# Substitutions in a minibinder against a DUF4367 protein

The target is a DUF4367 domain-containing protein from Gammaproteobacteria, and the sequence used may represent a single domain.

Target sequence: MDRNGIKSQYEISKPGYGDGYNVSLKLADDSLLVGFISNKEDAAIRIEQIREFGNAESNYHIYEMEEEESFYFMLSMNGSMSRDNILASSDMFDSRSELESIIKNVVRESQTTRIIDSTEI

The binder is a helical minibinder of 82 residues.

Starting sequence: RRFRELFQRLISSVRGEDKEALFAALFYAYLILRREGDEASDEVQEAMAKLRDNDPELDGIDFFSPDELENARKIVRSALAQ

Modelled complex:
């Protein structure tokens, strides 16, 4: 496929205010929120953690926001959903089955080595 | 639906002293606005960055547990009902 048909990449960007960096995994139709991270060395570490744990569907946990018909998933290191073990979060979606399909894509695409750093040139 | 108005309502809801609760509420609002395709999500993200930069209690917090996110939902819904 040409470049327009394959869109997965990690992106590092600078927010309009504050120190630190926004990091995300961009897919063709979706993004995965990696975090707001203090420095680029820590961003690289987080990306490697996502590569390490993100290749197993069992590390993705689906939740429903009560009373809203909204679903999301979070990637964790070990099945624990404490704040310290969460590596990434999805956006909100209207359907659990849509999210399950997205997880299969993220499992594959999290392995990308493509990193775009928009804070440089 | 102005970000500044929501922000003031959120501060009132969490009494301004609970920075983690405010940060979690902003994170939830960010996710809702992104789902709706509302550009105000960028303003919320900037507010999150400013809050984190100014409050050392928030250093290192990128995410909240599902239970913490449910609590954030309650806070935001209460603020929006005002």
């Amino acid at each position: 496929m040409d470049r327009n048909g394959i869109k997965s990449q990690y992106e590092i960007s600078k927010p309009g205010y504050g120190d630190g960096y926004n990091v995300s995994l961009k897919l063709a139709d979706d993004s995965l929120l990696v975090g707001f991270i203090s420095n680029k060395e820590d961003a690289a570490i987080r990306i490697e953690q996502i590569r390490e744990f993100g290749n197993a569907e069992s590390n993705y946990h689906i939740y429903e926001m009560e009373e809203e018909e909204s679903f999301y998933f979070m990637l964790s290191m070990n099945g624990s959903m404490s704040r310290d073990n969460i590596l990434a979060s999805s956006d909100m979606f209207d359907s659990r089955s849509e999210l399950e399909s997205i997880i299969k894509n993220v499992v594959r695409e999290s392995q990308t080595t493509r990193i775009i750093d928009s804070t440089e040139i | 639906r102005r970000f500044r108005e929501l922000f003031q309502r959120l501060i009132s809801s969490v009494r301004g002293e609970d920075k983690e609760a405010l940060f979690a509420a902003l994170f939830y609002a960010y996710l809702i606005l992104r789902r709706e395709g509302d550009e105000a999500s960028d303003e919320v993200q900037e507010a999150m960055a400013k809050l984190r930069d100014n409050d050392p209690e928030l250093d290192g917090i990128d995410f909240f547990s599902p239970d913490e996110l449910e609590n954030a939902r309650k806070i935001v819904r209460s603020a929006l009902a005002q």

The site spans several target strands and their surrounding loops. The strands offer nonpolar side chains such as V34, F36 and Y72, the loops add Y17, M65, M92 and several acidic residues, and the helices supply R46 and R83.

All effects on binding described here, like the structures behind them, are computed rather than measured. Each variant is made from and compared with the template, meaning the best design so far.

## Y28->N and L31->I

In binder helix 2, Y28 lies against target M65 and hydrogen-bonds to target E68, while L31 rests on target M92. With both replaced, predicted affinity is far lower, and no reliable binding pose emerges. Asparagine probably lacks the reach and surface of tyrosine, but the branching of isoleucine could also contribute.

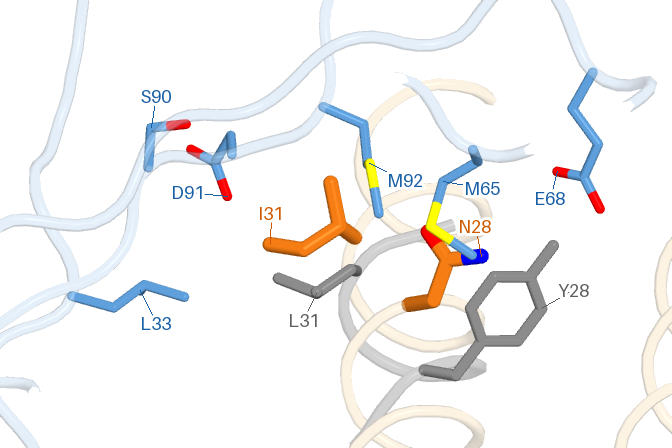
Y28->N and L31->I laid onto the template's pose, with old side chains gray, new ones orange, and target residues including M65, E68 and M92 blue. Only one of the repeated predictions is pictured each time, with dashes for its possible hydrogen bonds; some don't hold up in repeat predictions, and the text doesn't count them.

## R34->K and L69->I

Binder R34 forms a salt bridge with target D91, and L69, in helix 4, sits against target Y72. This variant is a poorer predicted binder. Both new residues keep those partners, but binder E70 stops packing against target M65 and E66. Isoleucine may shift the seating of helix 4, although its effect cannot be separated from that of lysine.

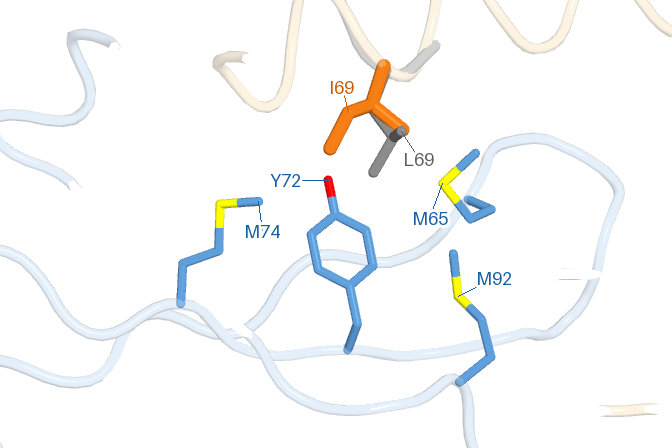
L69->I with target M65, Y72, M74 and M92.

## P66->K and R77->K

Both substitutions fall in helix 4, where P66 nestles against target Y63 and M81 and R77 pairs with target E68. The calculation strongly disfavors the combination and cannot place the binder with confidence. Lysine may fit poorly where compact proline meets nonpolar groups, or may fail to reproduce arginine's salt bridge.

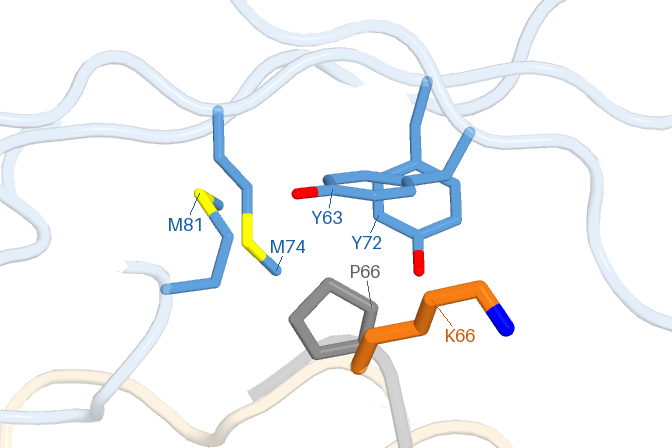
P66->K with target Y63, Y72, M74 and M81.

## D62->S and F63->L

In the binder loop before helix 4, D62 makes a salt bridge with target R46, and F63 covers target V34 and I86 through S89. Predicted affinity is higher, and this variant becomes the template.

S62 only grazes the target around V34 and R46, while L63 contacts target I86, L87 and A88. Elsewhere, binder F23 gains contact with target F36, and binder Y28 with target M92. Smaller loop side chains may let helix 2 settle closer, but neither substitution can be credited alone.

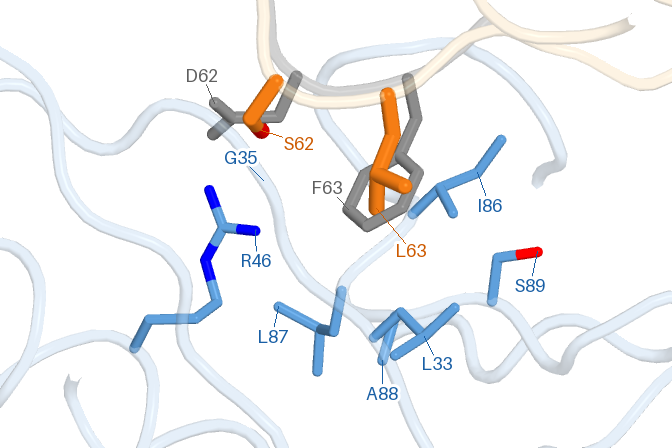
D62->S and F63->L with target residues including R46, I86, L87 and A88.

## A49->D

A49, in binder helix 3, touches target Y17 and F36. Aspartate leaves predicted affinity about the same, and the template stays. D49 keeps the Y17 contact and hydrogen-bonds to the backbone of target G16, but binder positions 23, 48 and 49 all lose target F36. New contacts plausibly offset the lost packing.

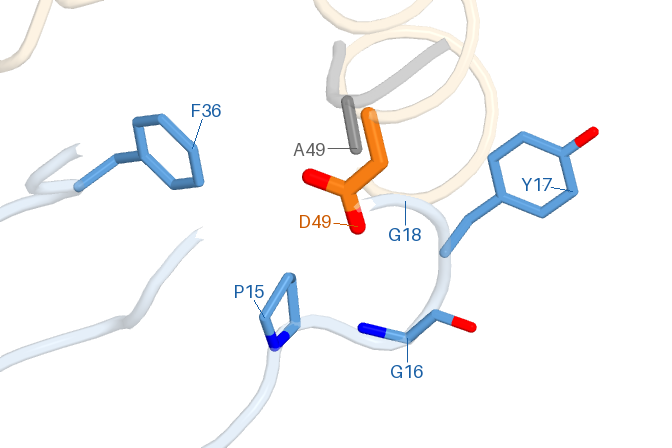
A49->D with target residues including G16, Y17 and F36.

## I61->Q and L63->E

Binder loop residue I61 leans on target R83, and L63 on target I86, L87 and A88. By the model, the variant is much less likely to bind. Those contacts persist, and E63 even adds a salt bridge to target R46, so the contacts do not explain the result. One possibility is the cost of stripping water from polar groups placed where hydrocarbon sat.

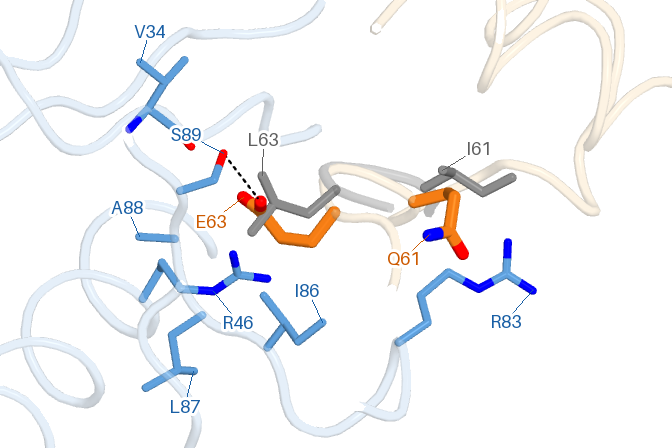
I61->Q and L63->E with target residues including R46, R83 and I86.

## L31->A and R73->A

Binder L31 touches target M92. R73, in helix 4, runs along target M65, E66 and E68, engaging both the backbone and the charge of E66. The double substitution is disfavored by the calculation. A31 has no consistent partner and A73 merely brushes target M65, suggesting that alanine is too short at one or both positions.

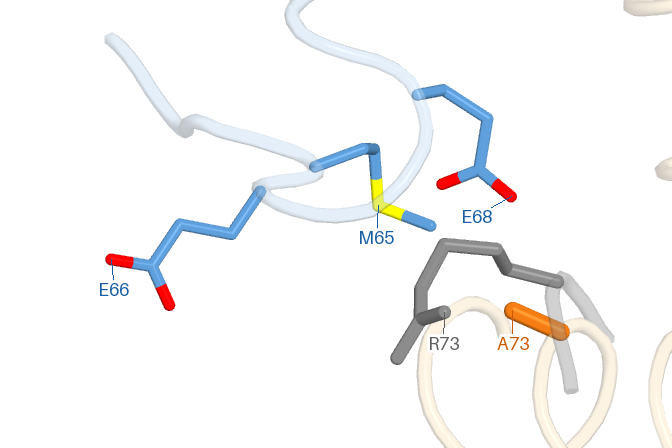
R73->A with target M65, E66 and E68.

## E68->D

The binder's own E68, in helix 4, forms a salt bridge with target R83. Predicted affinity is essentially unchanged, so glutamate is kept. Aspartate preserves the bridge, which suggests that charge matters more here than length.

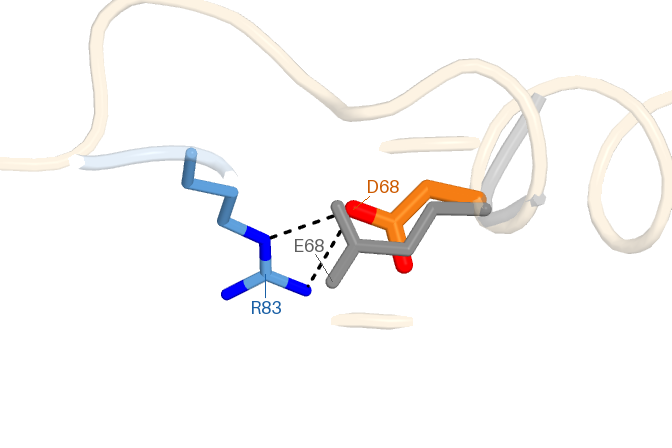
Binder E68->D with target R83.

## F64->Q

F64, in the binder loop, lies against target R83. Glutamine makes a poorer predicted binder. It only skims target M74, R83 and I86, and binder Y28 loses target M92. An aromatic face is a good partner for arginine's flat, cationic group, and an amide probably replaces it poorly.

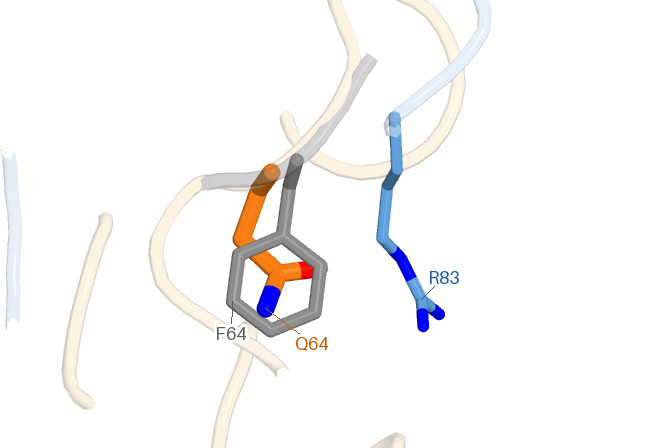
F64->Q with target R83.

## R35->D

From binder helix 2, R35 hydrogen-bonds to target S70, touches M92 and pairs with D94. The calculation shows no clear preference, and the substitution is not carried forward. D35 makes no lasting contact with the target. Arginine's interactions may be worth little net energy, as is common for polar contacts that compete with water.

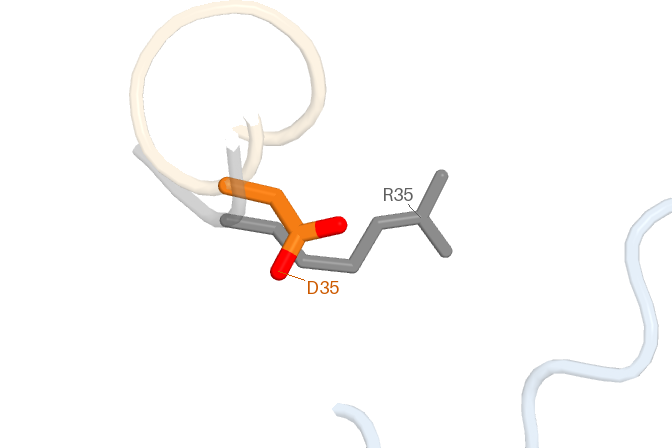
R35->D, with the old binder laid onto the new pose and no target residue near enough to draw.

## F64->D

Aspartate now replaces the binder ring that rests on target R83. Predicted affinity is much lower, with no dependable pose. Although an acid could in principle pair with arginine, this result and the glutamine variant together suggest that the position needs aromatic or nonpolar bulk.

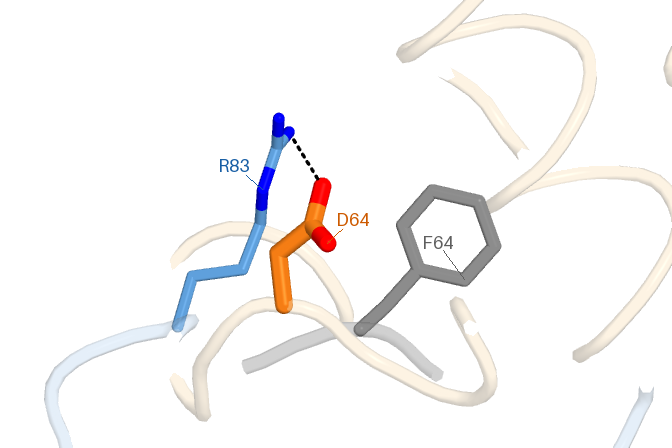
F64->D with target R83.

## L69->N

Binder L69, which contacts target Y72, becomes a polar residue of similar shape. The model rates this variant far less likely to bind and finds no convincing placement. The likely cause is the loss of hydrophobic packing against the tyrosine ring.

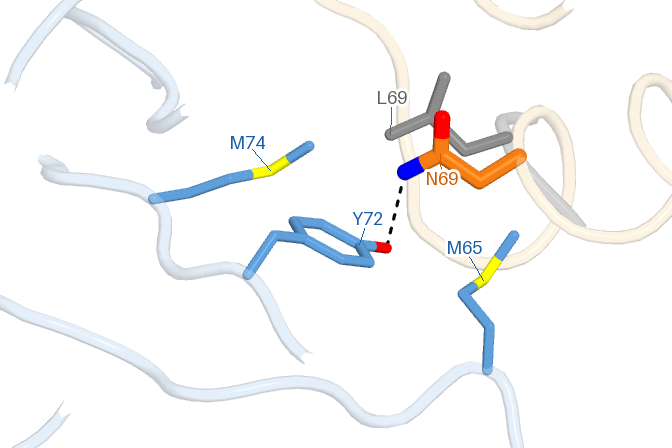
L69->N with target M65, Y72 and M74.

## L63->F and E68->K

This variant restores phenylalanine where binder L63 meets target I86 through A88, and reverses the binder charge paired with target R83. It is a far poorer predicted binder, without a well-defined pose. Because the starting design accommodates F63, repulsion between K68 and target R83 is the likelier cause, though the pair does not isolate it.

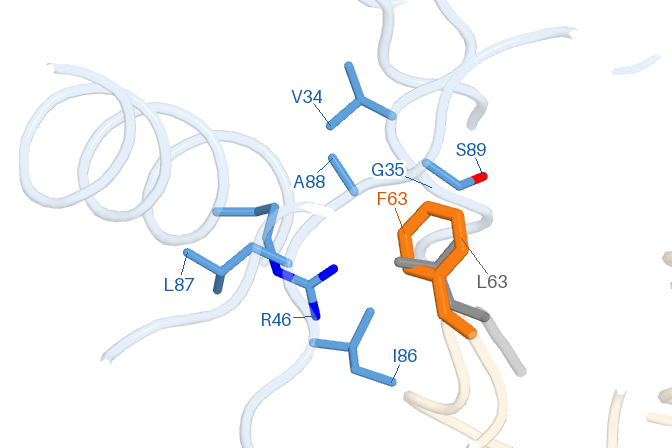
L63->F with target residues including V34, I86, A88 and S89.

## L69->K

Lysine takes the place of the binder leucine beside target Y72. The substitution is heavily disfavored by the calculation, and the binder's position becomes uncertain. As with asparagine, a polar end group appears unsuited to this patch, even on a long hydrocarbon stem.

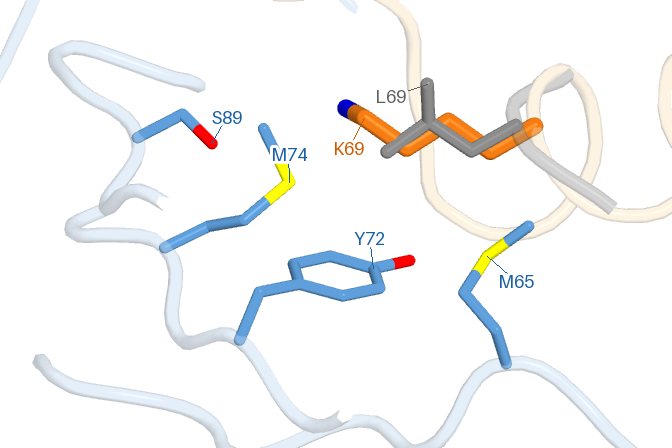
L69->K with target M65, Y72, M74 and S89.

## E46->L

E46, in binder helix 3, lies against target Y17. Leucine gives a better predicted binder, which becomes the template. L46 settles on target G16, and binder D53 gains contact with target Y17. Glycine leaves the backbone accessible, and a nonpolar side chain may cover it at less cost than a hydrated carboxylate.

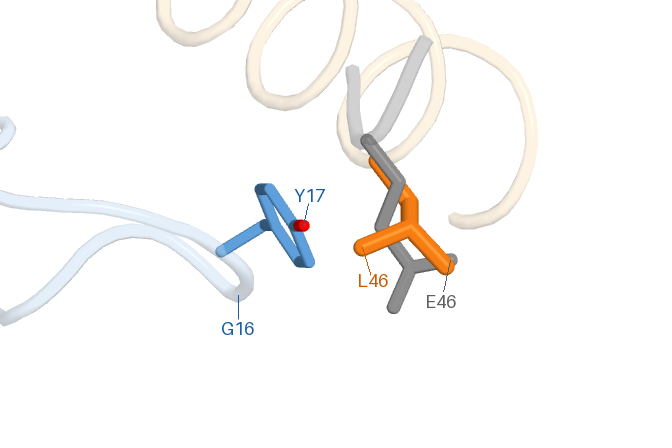
E46->L with target G16 and Y17.

## E68->A

Alanine removes the binder carboxylate that pairs with target R83. Predicted affinity is sharply lower, and no trustworthy pose results. Given that aspartate is tolerated and the lysine-containing variant is not, the negative charge appears to be what this position contributes.

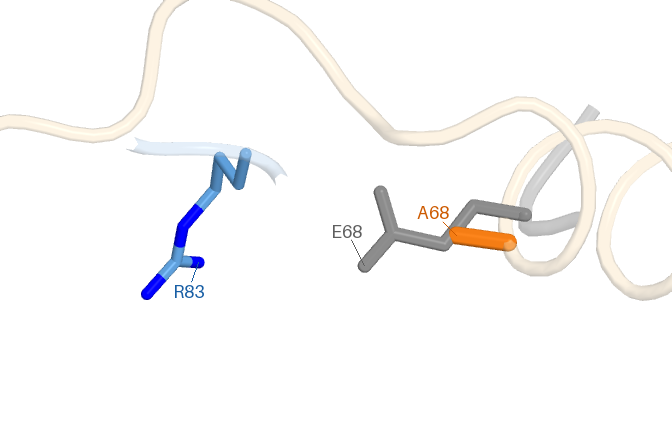
Binder E68->A with target R83.

## D59->K

Binder loop residue D59 hydrogen-bonds to target S38. With lysine, the design is more likely to bind, by the model, and the substitution is kept. K59 bonds to S38 through its own backbone, binder R52 gains a hydrogen bond to the same serine, and binder L63 reaches target S89. The benefit may come from a reseated loop or a better charge match with nearby target D19, although lysine forms no salt bridge.

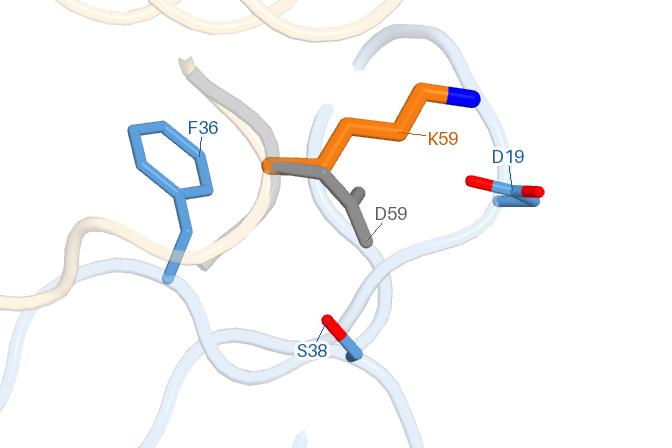
D59->K with target D19, F36 and S38.

## The design with E46->L, D59->K, D62->S and F63->L

The best design overall carries these four substitutions. It is a far better predicted binder than the starting design, and its interface is modelled with confidence.

Final sequence: RRFRELFQRLISSVRGEDKEALFAALFYAYLILRREGDEASDEVQLAMAKLRDNDPELKGISLFSPDELENARKIVRSALAQ

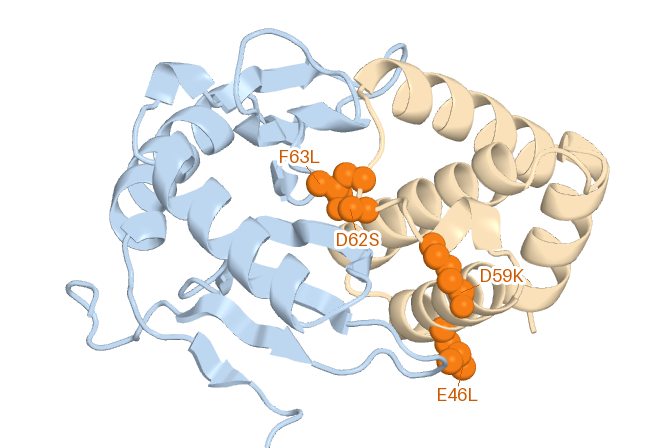
The whole final complex, with the target pale blue, the binder pale orange and side chains that differ from the start as orange spheres.

## What this target wants from a binder

The predictions most clearly favor an acid at binder position 68 and phenylalanine at 64, both engaging target R83, together with leucine at 69 against target Y72. They also favor leucine at binder position 46 over target G16, lysine at 59 beside target S38, and the binder pair S62 and L63 along the strands. In the final model, S62 hydrogen-bonds to target R46 and the backbone of V34.

Binder Y28, L31, R34, I61, P66, R73 and R77 are sensible to retain, although the evidence comes only from paired substitutions. Binder positions 35 and 49 each accept aspartate without predicted gain.

The calculations argue against polar replacements at binder positions 64 and 69, making 61 and 63 polar together, and removing the charge at 68. Overall, they favor preserving nonpolar packing and the salt bridge to target R83 over trading a packed side chain for another charge pair.